Interviewer: The target is holo-[acyl-carrier-protein] synthase from a Marinimicrobia bacterium: MISVGTDIVKVSRIKKLLNNERFIHRVYSKKEIDYCLSRPYPELSFSGKFAGKEAVKKALYSSGRIKYIPTFKSIQILNKKDFSPFVEIDITGFYQNIVFYISVSHEKNYAIAFVHADIN

The starting nanobody, numbered sequentially like the target, is: QVQLQESGGGLVQAGGSLRLSCAASGYSLRFYTVGWYRQAPGKEREFVAAIRYRGITYYADSVKGRFTISRDNAKNTVYLQMNSLKPEDTAVYYCAAEYFTSPERLYWGQGTQVTVSS

In silico complex, binder last:
């Protein structure tokens, strides 16, 4: 079974939320925070990961297989050495055979994510 | 918001070394650019060194090669290692922090005195 999700966010909206450290720690893991702060424009990276998390939630929701609503923080949008994103999620409620594929893009004002969930 | 406490100042002979500490409470310094500034009596406050949230460092020309700024996120503390001190380094040293989304808002510590005797 294939399920998809996409999300687009305004960077300016995320930037306002980033003024609150409690928001940052509620939404992002330590690994995600470290990565975003290493980038030339941290707010773009934070926005890309936010869009990625929303896209994962949408893919899981549209699959009809959600047993519980995963937290933003539990859906990690991590990066490989070449900076390409990948999803790491604890899916104890969706045991077995979910593979996520993700693409993230951002411009100055917007971030977009597309998620493909391969559910067996 | 963030509260900064400097320590490590004191009296030292020319050529000596001191290490200043800027410890934070309230919020994590990892999200801040942290800088050191100094003010000698009767003079304007001047920039000394800074470390950004990315780890990039900046130094005033007058201290480059003698001072080293560093950050320990686990201790939520920024350090200024001052070597080869000169009498003209005598000043009150202030720690200042600037949040990564709000570059025009500085939060200041209370300062620590450094006195270099000839």
């Amino acid at each position: 079974m294939i399920s998809v999700g996409t999300d687009i966010v305004k960077v300016s909206r995320i930037k306002k939320l980033l003024n609150n450290e409690r928001f940052i720690h509620r939404v992002y893991s330590k690994k995600e925070i470290d990565y975003c702060l290493s980038r030339p424009y941290p707010e773009l990276s934070f926005s890309g990961k936010f869009a990625g998390k929303e896209a994962v939630k949408k893919a899981l929701y549209s699959s009809g297989r959600i047993k519980y609503i995963p937290t933003f923080k539990s859906i990690q949008i991590l990066n490989k050495k070449d900076f390409s994103p990948f999803v790491e999620i604890d899916i104890t409620g969706f045991y077995q055979n979910i593979v996520f594929y993700i693409s993230v893009s951002h411009e100055k004002n917007y971030a977009i994510a597309f998620v493909h969930a391969d559910i067996n | 918001q963030v509260q900064l406490q400097e320590s490590g100042g004191g009296l030292v002979q020319a050529g000596g070394s001191l290490r200043l500490s800027c410890a934070a409470s309230g919020y994590s310094l990892r999200f801040y650019t942290v800088g050191w500034y100094r003010q000698a009596p009767g003079k304007e406050r001047e920039f000394v060194a800074a470390i950004r949230y990315r780890g990039i460092t900046y130094y005033a020309d007058s201290v480059k090669g003698r001072f080293t700024i560093s950050r320990d996120n686990a201790k939520n503390t920024v350090y200024l290692q001052m070597n080869s001190l000169k009498p003209e380094d005598t000043a009150v040293y202030y720690c200042a922090a600037e949040y990564f989304t709000s570059p025009e808002r500085l939060y200041w510590g209370q300062g620590t005195q450094v006195t270099v005797s000839s």

Designer: All structures and outcomes here come from predictions, not from measurements.

Interviewer: What happens with asparagine in place of the binder's Tyr27 and serine in place of Tyr99?

Designer: Predicted binding is far weaker. Both tyrosines rest against target Glu21, and Tyr99, in CDR3, also touches Asn19 and hydrogen-bonds to the Leu18 backbone. The shorter replacements may not reach, though the mutant has no reliable pose to check.

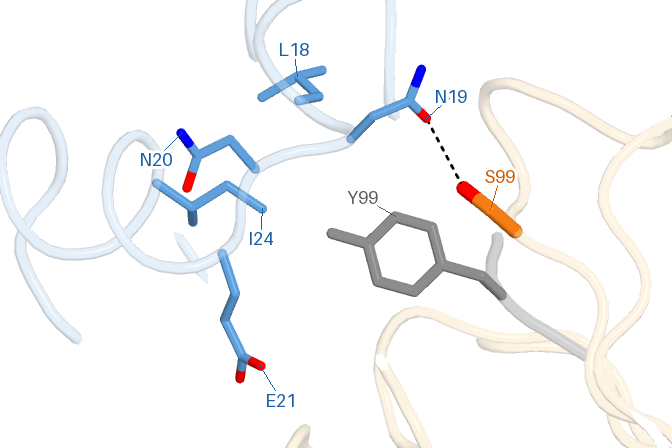
Ser99 (new, orange) replaces Tyr99 (old, gray) near target Leu18, Asn19 and Glu21 (blue). Throughout, dashed lines are the polar contacts of just the one model drawn; the description keeps to bonds found in a majority of the models.

Interviewer: And tyrosine in place of Phe31, with tryptophan in place of Thr101?

Designer: That scores far below the starting design. Phe31, in CDR1, nestles among target Glu21, Ile24, His25, Ile33 and Leu37, while Thr101 touches Lys15 and hydrogen-bonds to Asn19. With the pose uncertain, a buried hydroxyl at 31 and crowding at 101 are both possible causes.

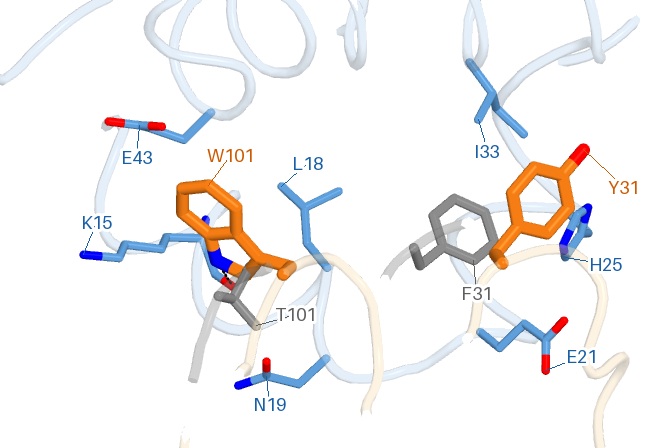
Tyr31 and Trp101 with target Lys15, Asn19, Glu21 and Ile33.

Interviewer: What about lysine in place of Arg30 and threonine in place of Tyr32, both in CDR1?

Designer: Predicted affinity decreases sharply, and no dependable pose emerges. Arg30 forms a salt bridge with target Asp34, close to the target's like-charged Lys30; Tyr32 only grazes Glu21. Lysine keeps the charge, so the old contacts hardly explain the drop.

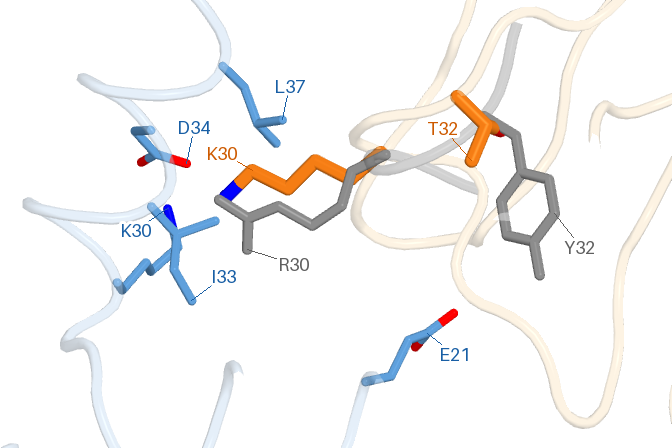
Lys30 and Thr32, overlaid on the earlier pose, near target Glu21, Lys30 and Asp34.

Interviewer: Suppose we put leucine in place of both Phe31 and Arg54?

Designer: The mutant ranks worse and cannot be placed confidently. Arg54, in CDR2, just skims the target from Leu37 to Pro40. Leucine may fill Phe31's largely hydrophobic patch less fully than a ring, but the two effects are inseparable.

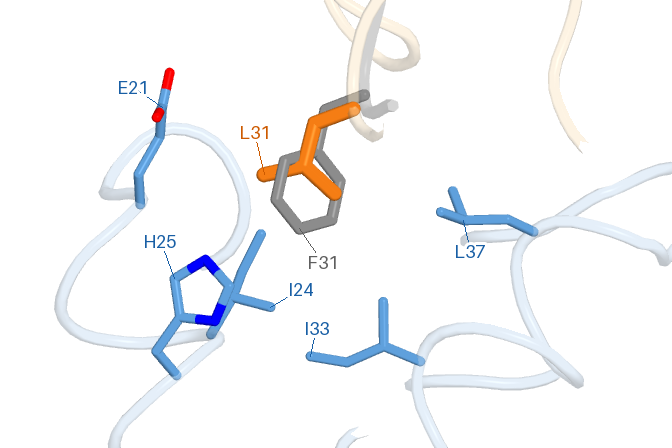
Leucine replacing Phe31 near target Ile24, Ile33 and Leu37.

Interviewer: How does leucine in place of Tyr32 fare with phenylalanine in place of Tyr99?

Designer: It is expected to be a weaker binder, with an unresolved pose. Tyr32 has little contact to lose, whereas phenylalanine lacks the hydroxyl that presumably links Tyr99 to the target's Leu18 backbone.

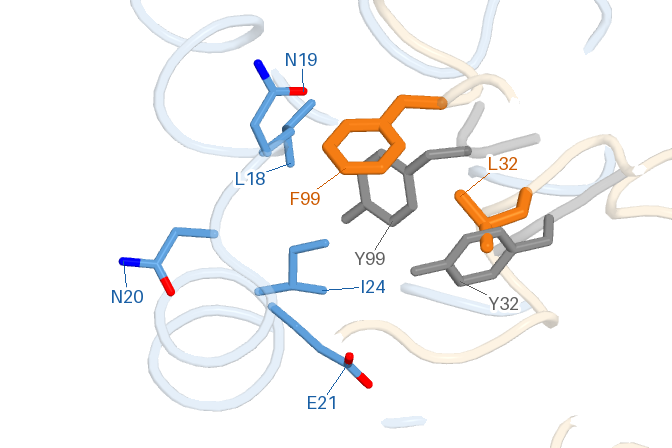
Phe99 and Leu32 near target Leu18, Asn19 and Glu21.

Interviewer: And isoleucine in place of Tyr27, with leucine in place of Thr101?

Designer: Predicted binding is stronger, so this becomes the working design. Ile27 only brushes target Glu21. Leu101 keeps Lys15 and trades the Asn19 hydrogen bond for packing on Leu18, which binder Phe100 leaves. New hydrogen bonds join binder Tyr32 to Glu21, Ser102 to Asn19, and Arg105 to the Asn19 backbone, so the gain may be partly indirect.

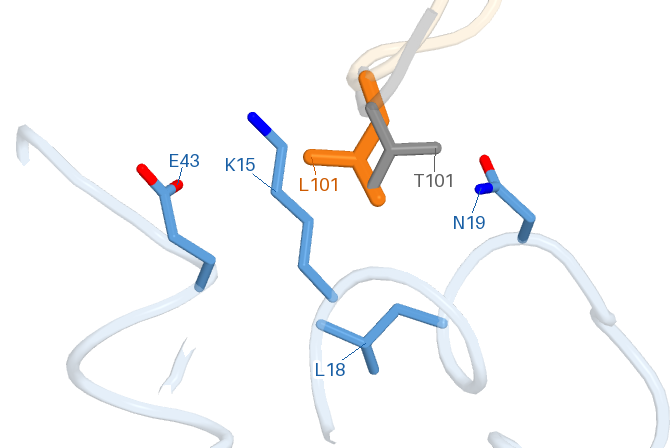
Leucine replacing Thr101 beside target Lys15, Leu18 and Asn19.

Interviewer: What does histidine in place of Ile27 do alongside phenylalanine in place of Tyr99?

Designer: It scores below the working design. His27 gains packing and a hydrogen bond with target Glu21, but Phe99 retains only Asn19, losing Glu21 and the bond to the Leu18 backbone. That bond seems worth keeping.

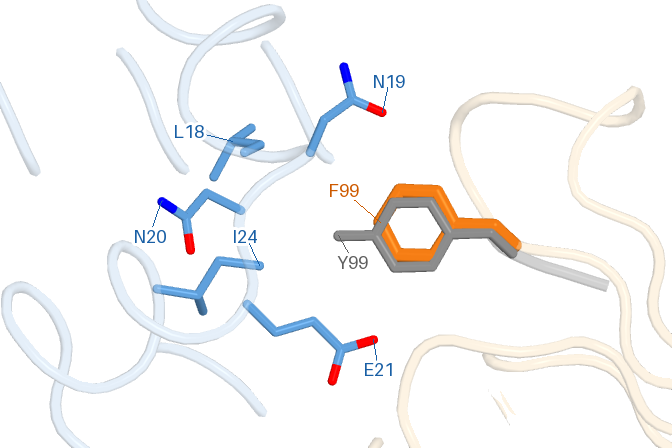
Phenylalanine replacing Tyr99 near target Leu18, Asn19 and Glu21.

Interviewer: What about leucine in place of Tyr53 and arginine in place of Tyr99?

Designer: This ranks far worse. Tyr53, in CDR2, lies against target Leu37 and Pro42, and aromatic rings suit proline. Losing that fit could be costly, but position 99 changes too, and there is no trustworthy pose to distinguish them.

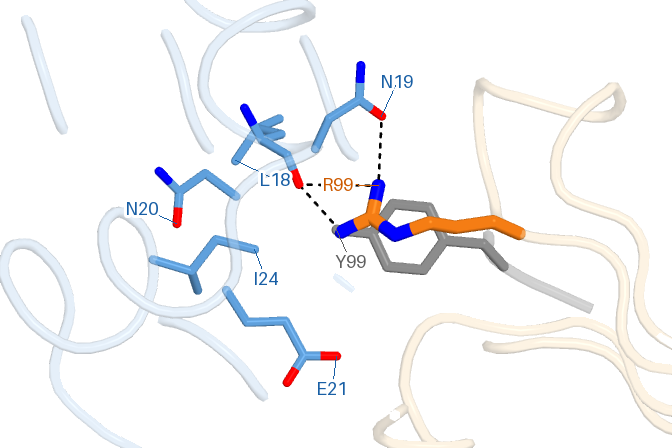
Arginine replacing Tyr99 near target Leu18, Asn19 and Glu21.

Interviewer: And threonine in place of Arg54, with lysine in place of Leu101?

Designer: Predicted affinity decreases steeply, leaving the pose in doubt. Arg54 makes only glancing contact, but Leu101 sits against target Lys15 and Leu18. Lysine there would bring like charges together, a plausible cause.

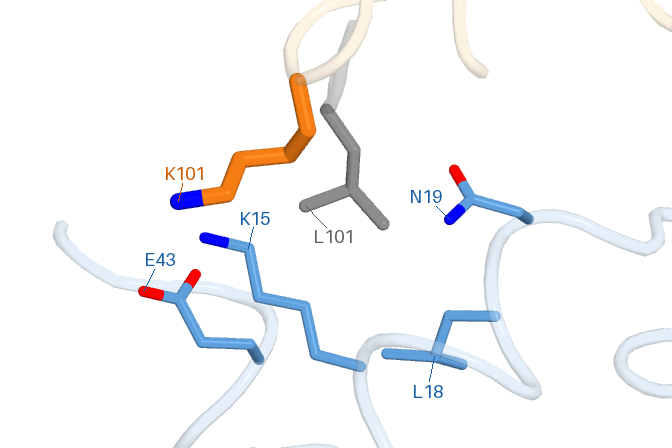
Lys101, overlaid on the earlier pose, near target Lys15 and Leu18.

Interviewer: How about glutamine in place of Ser28 and arginine in place of Ser102?

Designer: Predicted binding is weaker. Gln28 keeps its backbone hydrogen bond to target Glu21 and adds packing and a hydrogen bond with His25. However, Arg102 loses serine's bond to Asn19, binder Tyr53 leaves Leu37, and Arg30 nears the target's Lys30. Those costs apparently outweigh the additions.

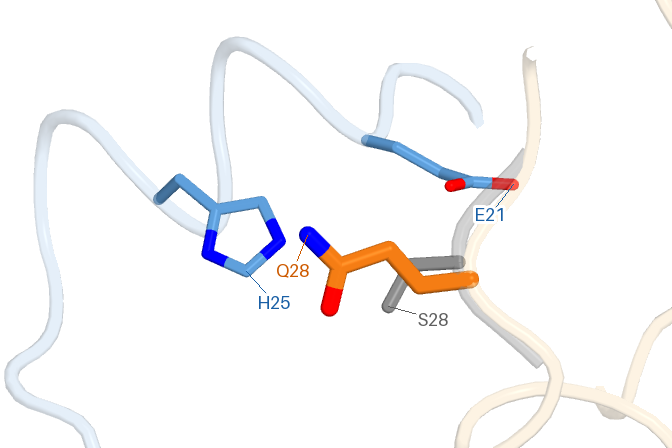
Glutamine replacing Ser28 beside target Glu21 and His25.

Interviewer: What comes of histidine in place of Tyr99 and tyrosine in place of Phe100?

Designer: The mutant scores far below the working design, without a convincing pose. Histidine may be too short to reach the target's Leu18 backbone. Phe100 sits against target Leu37, Pro42 and Phe46, an oily surface with little to offer a hydroxyl.

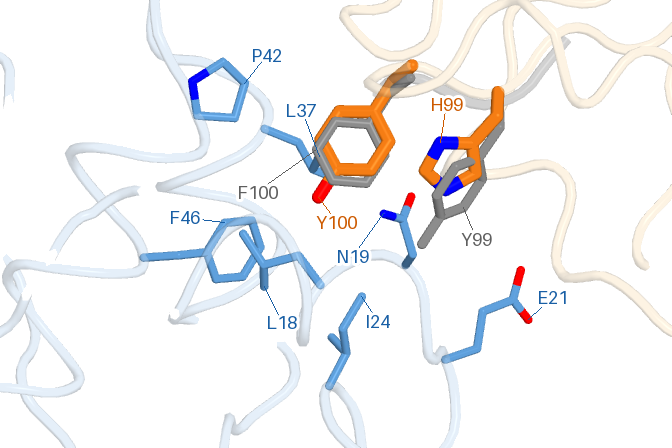
His99 and Tyr100 with target Leu18, Leu37, Pro42 and Phe46.

Interviewer: And tyrosine in place of both Ile27 and Arg30?

Designer: It ranks worse. Tyr27, like isoleucine, scarcely meets target Glu21. Tyr30 exchanges the Asp34 salt bridge for a hydrogen bond and lies against Ile33 and Leu37, while binder Phe100 picks up Ile24. These contacts don't explain the decline.

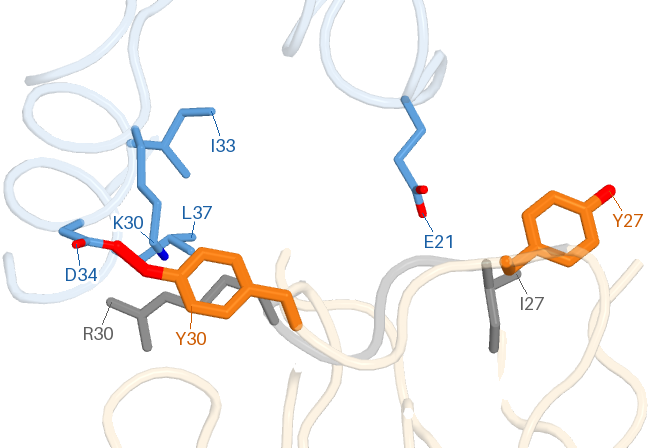
Tyr27 and Tyr30 near target Glu21, Ile33, Asp34 and Leu37.

Interviewer: What about glycine in place of Arg54 and threonine in place of Leu101?

Designer: Predicted affinity increases, and both mutations join the working design. Thr101 keeps target Lys15 and Leu18 and regains its Asn19 hydrogen bond. Gly54 only skims Leu37 and Ser38, perhaps making room for binder Arg52, which now bonds to the Pro40 backbone. Phe100 recovers Leu18. The gain comes despite Ser28 and Tyr32 losing their bonds to Glu21, and Arg30 approaching target Lys30.

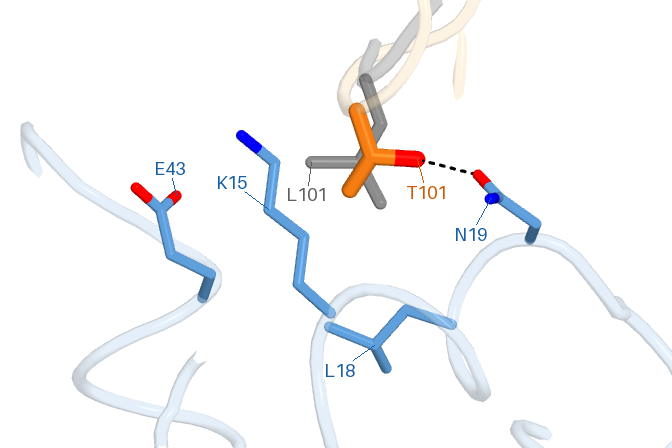
Threonine replacing Leu101 beside target Lys15, Leu18 and Asn19.

Interviewer: Suppose we put tryptophan in place of Phe31 and glycine in place of Ser102?

Designer: Predicted binding is about unchanged, so neither is kept. Trp31 covers the same patch and adds a hydrogen bond to target Glu21, while Gly102 gives up the one to Asn19. The effects may cancel, and the patch appears to accept a larger ring.

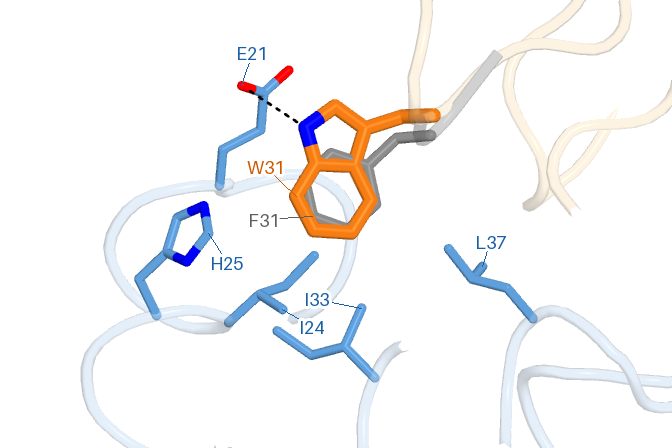
Tryptophan replacing Phe31 among target Glu21, Ile24, His25, Ile33 and Leu37.

Interviewer: And lysine in place of Ser28, with leucine in place of Arg52?

Designer: That is expected to be a much weaker binder, and its placement is unclear. Ser28 now has only slight contact with target Glu21, but CDR2's Arg52 bonds to the Pro40 backbone, which leucine's side chain cannot do. That is the likelier loss.

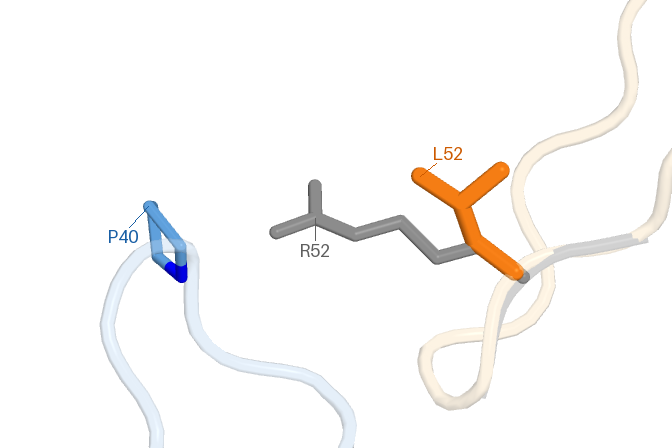
Leu52, overlaid on the earlier pose, near target Pro40.

Interviewer: How does isoleucine in place of Arg30 fare with arginine in place of Tyr99?

Designer: It scores above the working design and replaces it. Ile30 lightly touches target Leu37, giving up the Asp34 salt bridge but also the repulsion from Lys30. Arg99 leaves Glu21 yet preserves the Leu18 backbone bond and Asn19 packing. Binder Ser28 now bonds to Glu21 through backbone and side chain, although Phe31 loses His25, Thr101 loses Lys15, and Ser102 loses its Asn19 bond. Arg99's earlier setback may therefore reflect the accompanying Leu53 or the different surroundings.

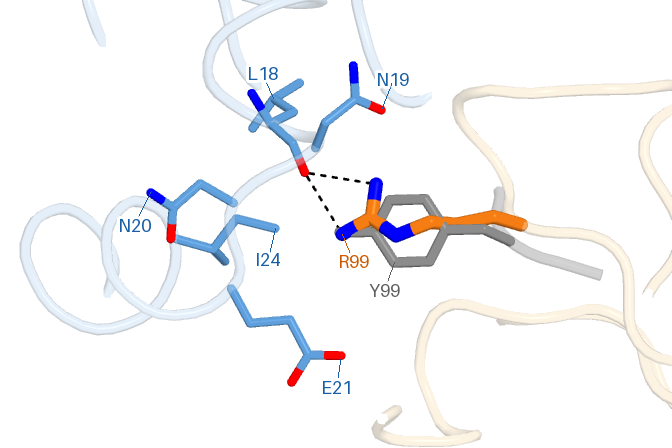
Arginine replacing Tyr99 beside target Leu18, Asn19 and Glu21.

Interviewer: What about histidine in place of Arg52 and proline in place of Phe100?

Designer: Predicted binding is far weaker, with no credible pose. Arg52 now bonds to the backbone of target Leu37 and Arg39, and Phe100 spans Leu18, Ile24, Leu37, Pro42 and Phe46. Histidine probably falls short, and proline offers less surface and could bend CDR3.

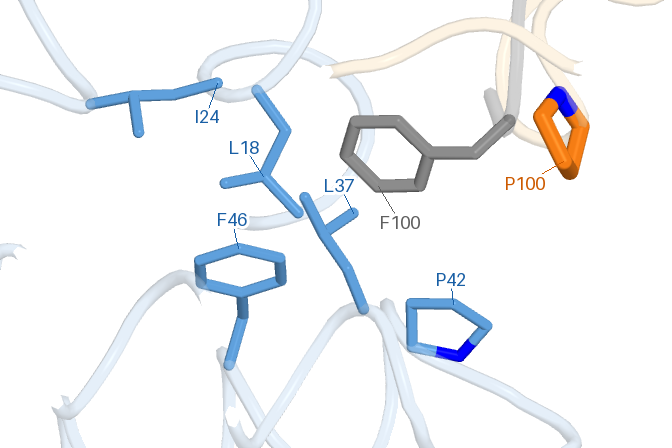
Pro100, overlaid on the earlier pose, near target Leu18, Ile24, Leu37, Pro42 and Phe46.

Interviewer: Which design comes out best?

Designer: The working design, with Ile27, Ile30, Gly54 and Arg99, ranks far better than the start and has a confidently predicted interface: QVQLQESGGGLVQAGGSLRLSCAASGISLIFYTVGWYRQAPGKEREFVAAIRYGGITYYADSVKGRFTISRDNAKNTVYLQMNSLKPEDTAVYYCAAERFTSPERLYWGQGTQVTVSS

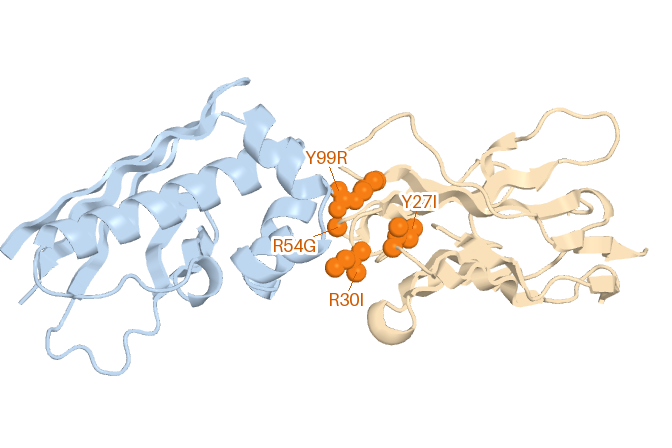
The final complex, with target pale blue, binder pale orange and side chains differing from the start as orange spheres.

Interviewer: What does this target want from a binder?

Designer: The predictions favor aromatic rings on its hydrophobic helical surfaces: Phe31 on target Ile24 and Leu37, Tyr53 on Leu37 and Pro42, and Phe100 reaching from Leu18 to Phe46. Around these, they favor long hydrogen-bond donors that reach the target's backbone, namely Arg52 toward Leu37 and Arg39, and arginine or tyrosine at 99 toward Leu18. Small polar residues suit the edges, with binder Ser28 at Glu21 and Thr101 at Asn19, while isoleucine at 27 and 30 and glycine at 54 need little contact.

Because the mutations come in pairs, individual effects remain inferences. Still, the predictions argue against shrinking the rings at 31, 53 and 100, adding hydroxyls at 31 or 100, losing the donors at 52 and 99, or placing positive charge beside the target's Lys15 or Lys30.